# Side-chain changes in a minibinder against MinC

A phenylalanine on a β-strand of the target offered a binder two things at once: backbone to pair with and an aromatic ring to cover. The target was the probable septum site-determining protein MinC from Photobacterium, and the binder had 65 residues.

Target sequence: MTKMAELKGSSFTLSALHLVDGDIKKATDYLKEKVNQAPNFFASAPVVIDITQAGREINFKQLKEDVKDAGMIPVGVSGCKDARMQNEAKSAGFAIMNAARQAKDMPVTVEPTRIIRTPVRSGQQIYAKNCDLVVMNHVSAGAEIIADGCIHVYGNLRGRAIAGASGQHQAQIFCQNIQSELISIAGNYWLSDKIKAEFWGKGVVISLAENNLNIEHLTL

Starting binder: SFKIVFESYSFDDVSEEEAKEIKEIMKKYLKNLEKNGYVKLYPDSLEVTKKGAELRLFYLFKESN

A model of the two together, with the target as the first chain:
Amino acid sequence: MTKMAELKGSSFTLSALHLVDGDIKKATDYLKEKVNQAPNFFASAPVVIDITQAGREINFKQLKEDVKDAGMIPVGVSGCKDARMQNEAKSAGFAIMNAARQAKDMPVTVEPTRIIRTPVRSGQQIYAKNCDLVVMNHVSAGAEIIADGCIHVYGNLRGRAIAGASGQHQAQIFCQNIQSELISIAGNYWLSDKIKAEFWGKGVVISLAENNLNIEHLTL
Amino acid sequence: SFKIVFESYSFDDVSEEEAKEIKEIMKKYLKNLEKNGYVKLYPDSLEVTKKGAELRLFYLFKESN
Repeated sequence: MTKMAELKGSSFTLSALHLVDGDIKKATDYLKEKVNQAPNFFASAPVVIDITQAGREINFKQLKEDVKDAGMIPVGVSGCKDARMQNEAKSAGFAIMNAARQAKDMPVTVEPTRIIRTPVRSGQQIYAKNCDLVVMNHVSAGAEIIADGCIHVYGNLRGRAIAGASGQHQAQIFCQNIQSELISIAGNYWLSDKIKAEFWGKGVVISLAENNLNIEHLTL
Repeated sequence: SFKIVFESYSFDDVSEEEAKEIKEIMKKYLKNLEKNGYVKLYPDSLEVTKKGAELRLFYLFKESN
């Protein structure tokens, strides 16, 4: 069972839209396309607008209205460059939010590795927030294991494994027996049909290099 | 240039009032996902259905080469 985040000064996972160059119209046209493609999934979804890569002149009132018009709920802005931008975003009704950690430039509070010793069964979802996940057992088809760090499965991995879930490209997946429905690192995924037959049912290490998944035999 | 992704955000600088609003919006959104068969909600957790997991792949993750 996946534990929902608590809003008492902790982090919370939200949909984010990254603006480039402050082009509100292109961004909102993209949102309209996504809502049209999957309305029951995207409609009324809360979204944070990340402006890290946008310019310094953003019409926040227009941005808020256009995101609403596209069918999503704009709740916050992240990536403001200075206090002037923060004040303009607040004045338009956005919460000011900080992206949870990009690695390397911040004090790291490392959460203990989450260790699961029982099978992860179909329909269950395990999320190791801000840490690695070690499963000392099997992961059934229809089960989902997620970690912000690395994932280790000492057993059969038949379900879905999502490592580096917050965007950590250096995260890896290790397992004794790969038979997954899906593997993903930092949002880059393969379905089972991408896993070449030479690896199927074998011990492997999965990594991400330049946004391309790589799989190697785990040899001892 | 443009993508929708899931990212974690710190609420350290979010007021209690803003946090309550966001929580209510998220609660309503999650109930809608349940209505459409993408998740199942429990008092302290949720389960992503196969339908929900597949949709997430097509719209939020990028297939690797």

All structures were computed, and every statement about binding was a prediction drawn from a modeled interface, not a measurement. Each trial changed several binder positions in the parent, the best design up to that point.

## Trial 1

The changes were L to N at position 33, Y to I at 42, V to E at 48 and Y to R at 59. Binder L33 had touched target F41, and Y59 target Q37, A38 and F42. Predicted binding trailed that of the parent, which was kept. The binder shifted, R59 moved to target T13, and N33 only grazed target F41, suggesting a cost to losing nonpolar contact there.

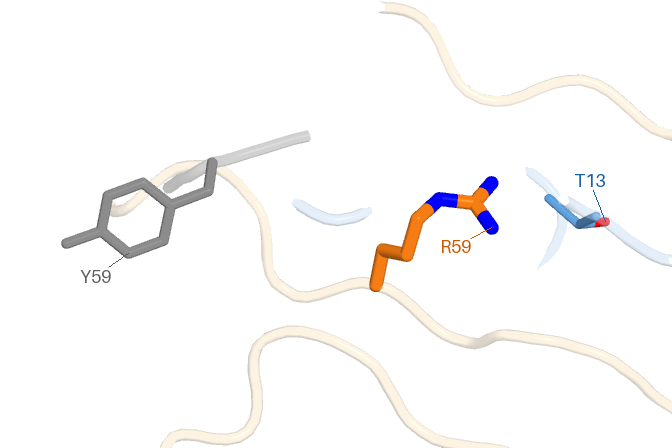
Y to R at position 59 near target T13, with the old side chain overlaid in gray, the new one in orange and target residues in blue. Throughout, dashed lines are the polar contacts of just the one model drawn; the discussion ignores those that don't recur across predictions.

## Trial 2

This trial changed M to F at position 26, Y to F at 29 and D to S at 44. Binder M26 had contacted target F12, L14 and P46, while Y29 hydrogen-bonded to the target F41 backbone. The model suggested that the changes hindered recognition, and they were dropped. Both phenylalanines preserved the packing, but F29 had no hydroxyl to make the hydrogen bond, a plausible cause.

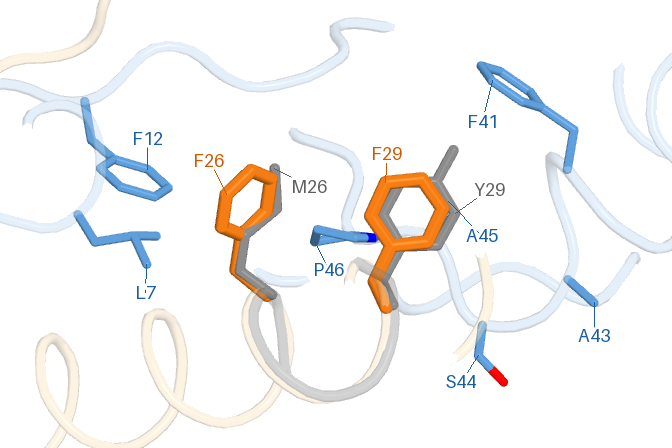
Y to F at position 29 and M to F at 26, with target F12, F41 and P46.

## Trial 3

The variant carried L to Y at position 55, Y to K at 59 and E to Q at 63. Binder L55 and Y59 had met the target around A38, and E63 had touched target Y189. Modeled affinity seemed intact, and the parent stayed. Y55 additionally reached target F42 while K59 had no steady partner, so gain and loss may have canceled.

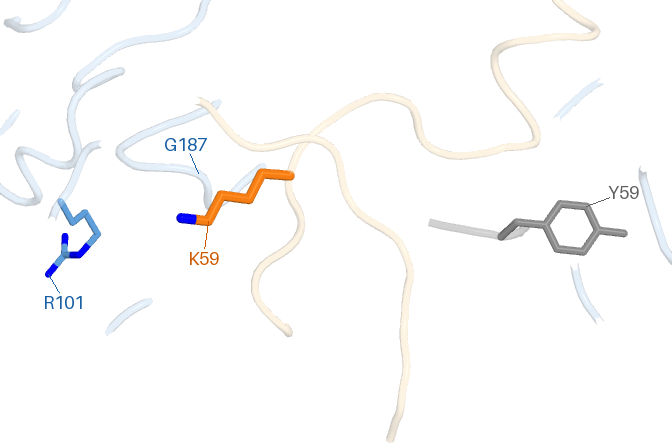
Y to K at position 59, with target R101 and G187.

## Trial 4

The changes were F to W at position 6, E to Q at 63 and S to I at 64. Binder F6 had lain against target T13 and S15, and S64 had paired with the target Y189 backbone. Computed binding was about equivalent, and the parent remained. In a shifted pose, W6 met target T13 and F41 while I64 disengaged, hinting that this tail contact was dispensable.

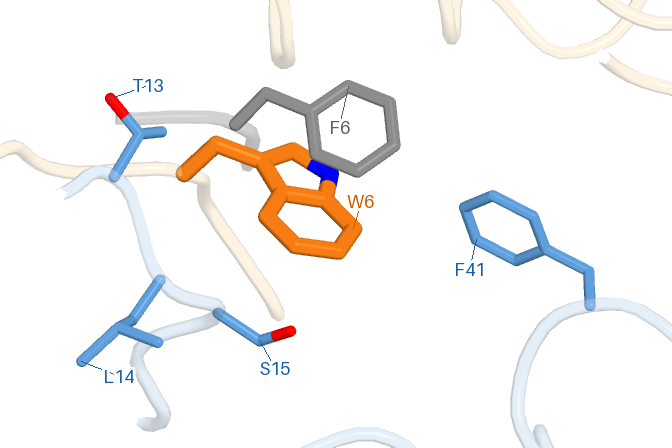
F to W at position 6, with target T13, S15 and F41.

## Trial 5

This trial changed K to E at position 3, S to K at 8, M to Q at 26 and F to L at 61. Binder S8 had hydrogen-bonded to target T13, and F61 had rested on target I162, G187 and Y189. The changes, predicted to leave complex formation largely unaffected, were not adopted. L61 lost contact, but K8 kept the backbone bond to target A100 and Q26 kept methionine's packing partners, which perhaps sufficed.

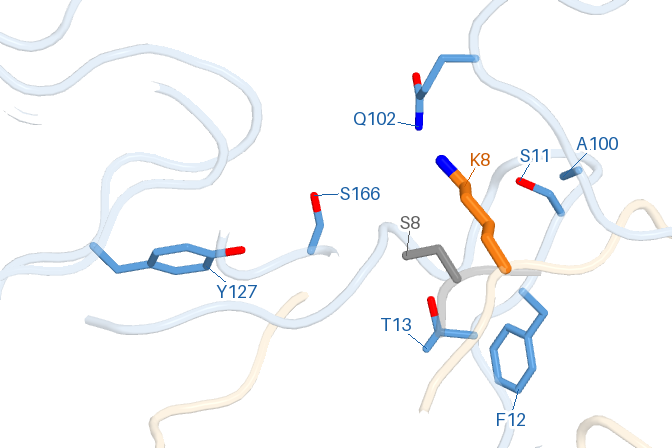
S to K at position 8, with target S11, T13 and A100.

## Trial 6

The changes were S to V at position 10, I to F at 22, D to P at 44 and E to S at 63. Binder S10 had paired with target N98, and I22 had touched target V75. Predicted binding fell behind that of the parent, which stayed. F22 reached target F12 and L14, but the pose moved and binder Y9 lost target L14, possibly through crowding by the new ring.

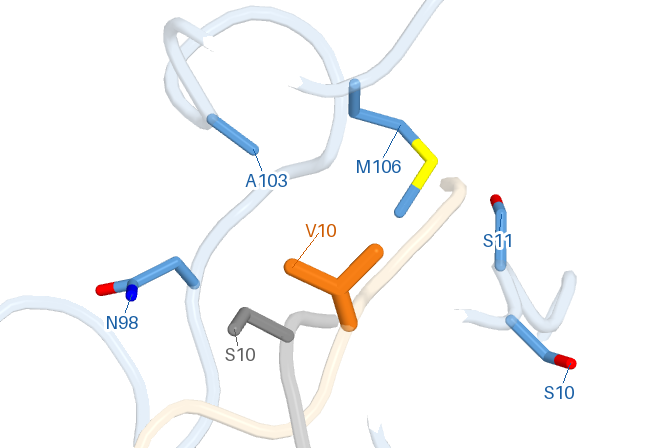
S to V at position 10, with target S11, N98 and M106.

## Trial 7

The variant carried V to M at position 5, E to K at 7, S to T at 8 and L to F at 57. Binder E7 had sat near the like-charged target D50, and L57 against target L182 and Y189. The model suggested little effect on recognition, so the parent was retained. K7 formed a salt bridge with target D50, but F57 disengaged, perhaps offsetting any benefit.

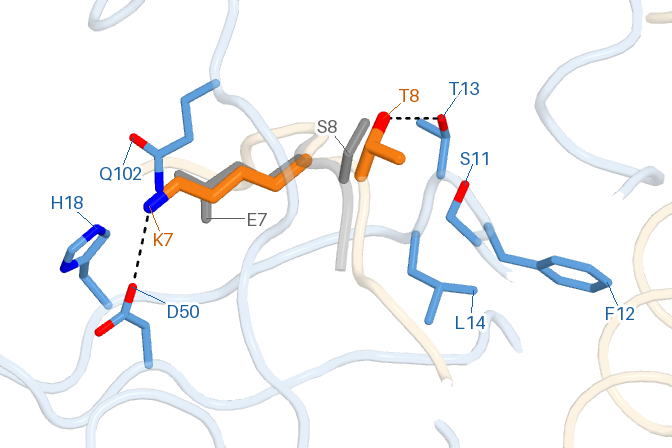
E to K at position 7 and S to T at 8, with target T13, H18 and D50.

## Trial 8

This trial changed Y to K at position 9, I to M at 22, M to F at 26 and L to K at 55. Binder Y9 had nestled among target L14, A16, V48 and M97. The predicted effect was strongly unfavorable, and the variant was discarded. It could not be placed reliably, leaving its contacts unknown. Losing the aromatic ring from a largely nonpolar pocket was one possible explanation.

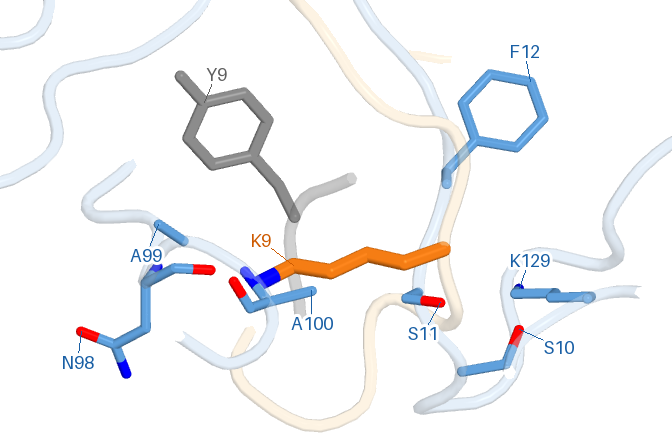
Y to K at position 9, laid onto the parent's pose, with target F12, N98 and A99.

## Trial 9

The changes were V to H at position 5, Y to W at 29 and L to Y at 55. Binder V5 had paired with target A16, and both Y29 and L55 had engaged target F41. The combination seemed to enhance modeled affinity and became the parent. In a shifted pose, W29 kept the hydrogen bond to target F41 and also packed against it, while Y55 added target F42. An indole offers both a donor and a broad face, which may have helped, though no change was tested alone.

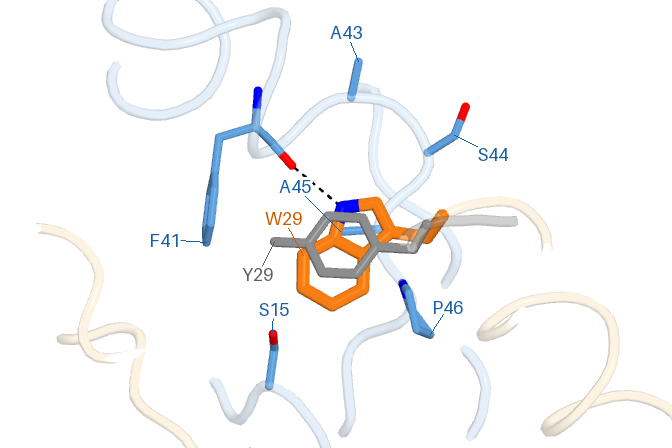
Y to W at position 29, with target F41, A45 and P46.

## Trial 10

This trial changed S to M at position 1, D to Y at 12, D to T at 13 and Y to M at 55. Binder D13 had hydrogen-bonded to target N98, and Y55 had covered target A38, F41 and F42. The changes produced looser computed binding and were dropped. The pose shifted, T13 lacked the hydrogen bond, M55 missed target F42 and W29 stopped packing against target F41. Any of these could have contributed.

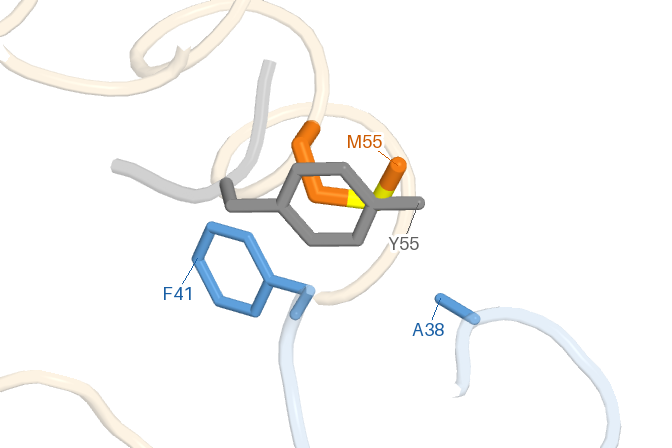
Y to M at position 55, with target A38 and F41.

## Trial 11

The changes were F to Y at position 2, I to A at 4, K to L at 23 and K to P at 50. Binder F2 and I4 had filled a target patch including L17, L19, Y30, L31 and F42. The set was predicted to disfavor complex formation and was not kept. Y2 retained only target K26 and A27, and A4 merely brushed target Y30, probably leaving the patch underfilled.

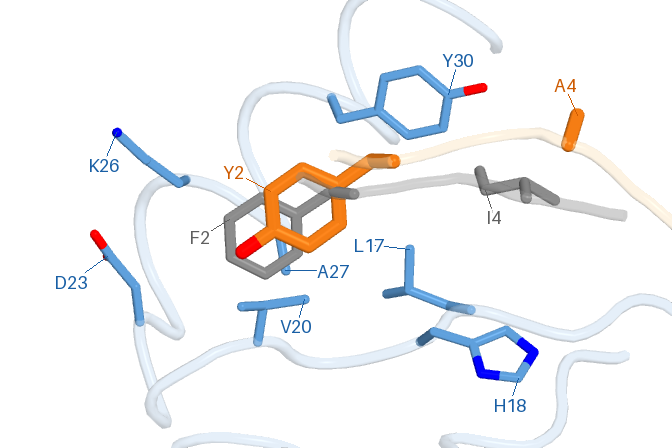
F to Y at position 2 and I to A at 4, with target K26, A27 and Y30.

## Trial 12

The variant carried Y to L at position 9, L to A at 57 and N to D at 65. Binder Y9 had occupied its pocket, and L57 had touched target F41. Predicted binding trailed far behind that of the parent, which stayed. L9 kept the backbone pairing but missed target A16 and S78, A57 disengaged, and the pose moved. Nonpolar character without tyrosine's reach was apparently insufficient.

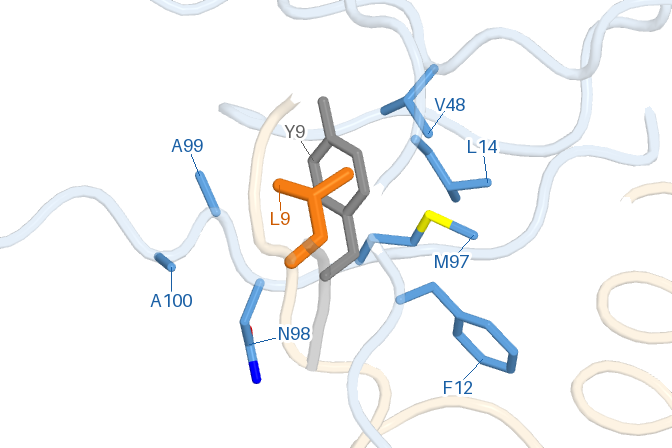
Y to L at position 9, with target L14, V48 and M97.

## Trial 13

This trial changed F to S at position 2, I to V at 4 and Y to L at 55. Binder F2 and I4 had flanked target Y30, and I4 and Y55 had both reached target F42. The model suggested poorer recognition, and the parent remained. S2 gained a hydrogen bond to the target H18 backbone, but all three smaller residues covered less nonpolar surface, the likely cost.

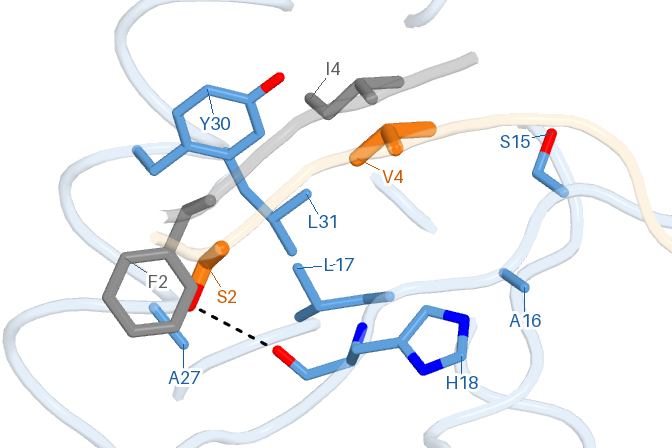
I to V at position 4 and F to S at 2, with target H18, A27 and Y30.

## Trial 14

The changes were F to N at position 11, L to F at 33 and E to D at 54. Binder F11 had leaned on target F12 and M97, and L33 on target F41. The computed effect was highly unfavorable, and the variant was dropped. N11 lost target M97, and in the shifted pose the binder's first helix lost hydrogen bonds to target N40. New polar contacts, including a salt bridge from D54 to target R160, apparently could not compensate.

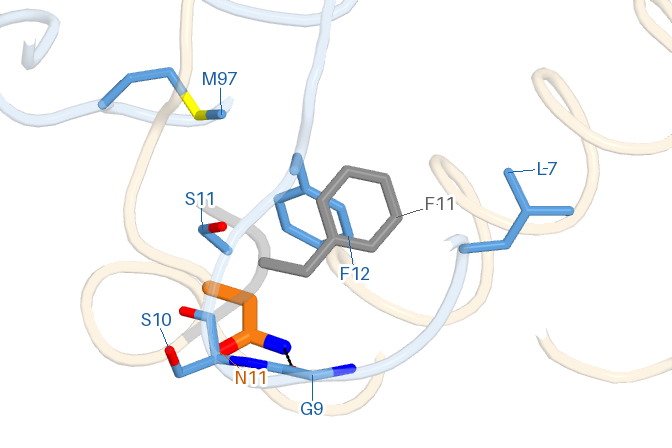
F to N at position 11, with target G9, F12 and M97.

## Trial 15

The variant carried F to W at position 6, F to I at 11, A to I at 19 and E to Q at 63. Binder F6 and F11 had lain along the target strand, whereas A19 had no steady contact. Modeled affinity seemed to rise, and this became the parent. W6 met target L14 and S15, I11 kept target F12 and M97, I19 reached target S10, and Q63 hydrogen-bonded to the target T13 backbone. Fuller coverage of the strand may have explained the gain.

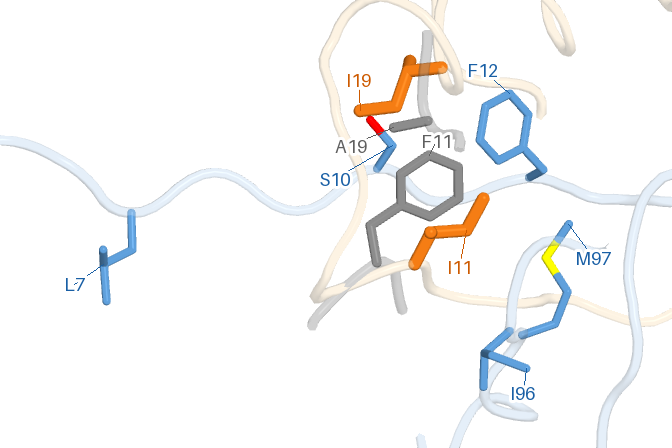
F to I at position 11 and A to I at 19, with target S10, F12 and M97.

## Trial 16

This trial changed V to L at position 14, F to Y at 58 and Y to K at 59. Binder V14 had lacked a steady partner, F58 had touched target I162, L182 and Y189, and Y59 target G187. The changes produced tighter predicted binding and were carried forward. Binder L14 reached target F12 and M97, while Y58 and K59 made fewer contacts than their predecessors, pointing tentatively to the longer leucine.

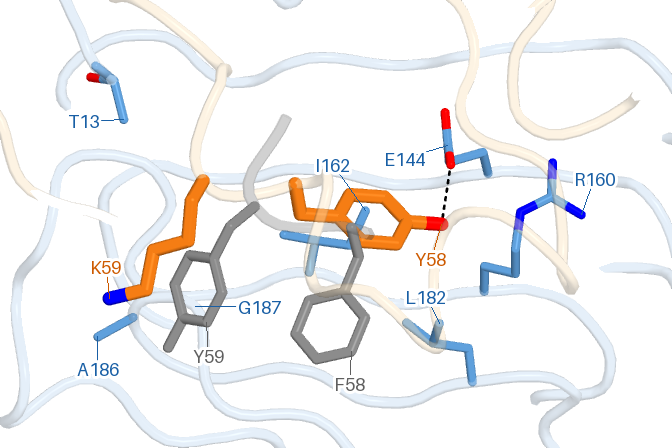
F to Y at position 58 and Y to K at 59, with target I162, L182 and G187.

## Trial 17

The changes were K to V at position 3, L to Q at 33 and Q to Y at 63. Binder K3 had grazed target H18, L33 had contacted target F41, and Q63 target Y127. The set was predicted to disfavor complex formation strongly, and the parent stood. V3 paired with target H18, but the pose shifted and Q33 traded target F41 for a hydrogen bond to the target N40 backbone. Every replacement of L33 accompanied a decline, suggesting that both its shape and its nonpolar character mattered.

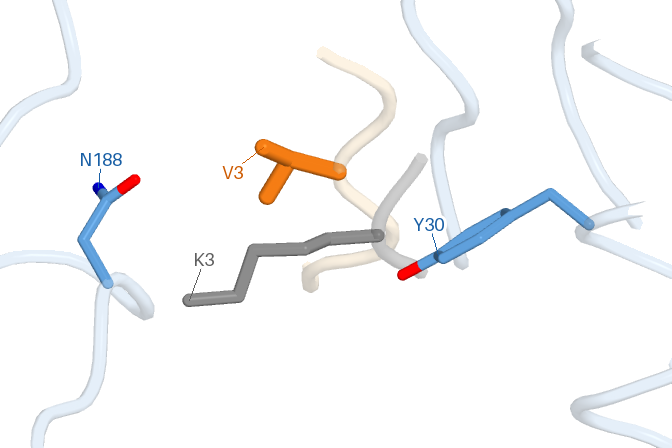
K to V at position 3, with target Y30 and N188.

## What the predictions favored

The best design came from trial 16, included the changes from trials 9 and 15, and was predicted to bind far better than the start, with a confidently modeled interface.

Final binder: SFKIHWESYSIDDLSEEEIKEIKEIMKKWLKNLEKNGYVKLYPDSLEVTKKGAEYRLYKLFKQSN

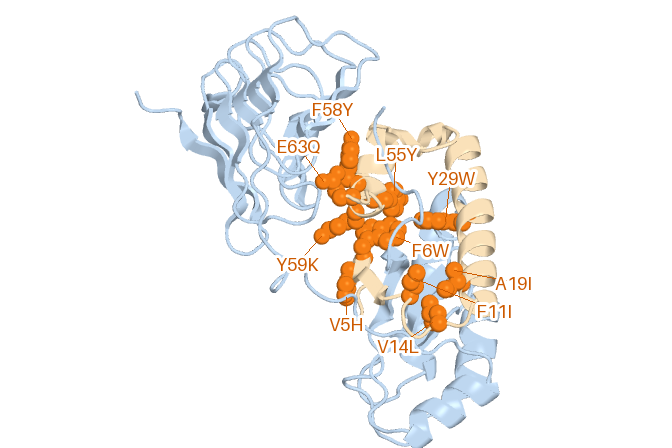
The final complex, with the target in pale blue, the binder in pale orange and side chains that differ from the start as orange spheres.

Because changes came in groups, preferences at single positions remained inferences. The predictions favored a binder strand, positions 5 to 10, paired with the target backbone along F12 to A16 and N98 to A100, with tyrosine at position 9 filling the adjoining pocket. They also favored binder F2 and I4 around target Y30, and aliphatic side chains at positions 11, 14, 19 and 22 around target F12. Target F41 was best served by a hydrogen-bonding aromatic at binder position 29, leucine at 33 and tyrosine at 55.

The binder's tail changed partners readily and showed no clear requirement, and added salt bridges brought no evident gain. The predictions argued against replacing binder Y9 or L33, shrinking positions 2, 4 or 55, making position 11 polar, or placing phenylalanine at 22, 26 or 29.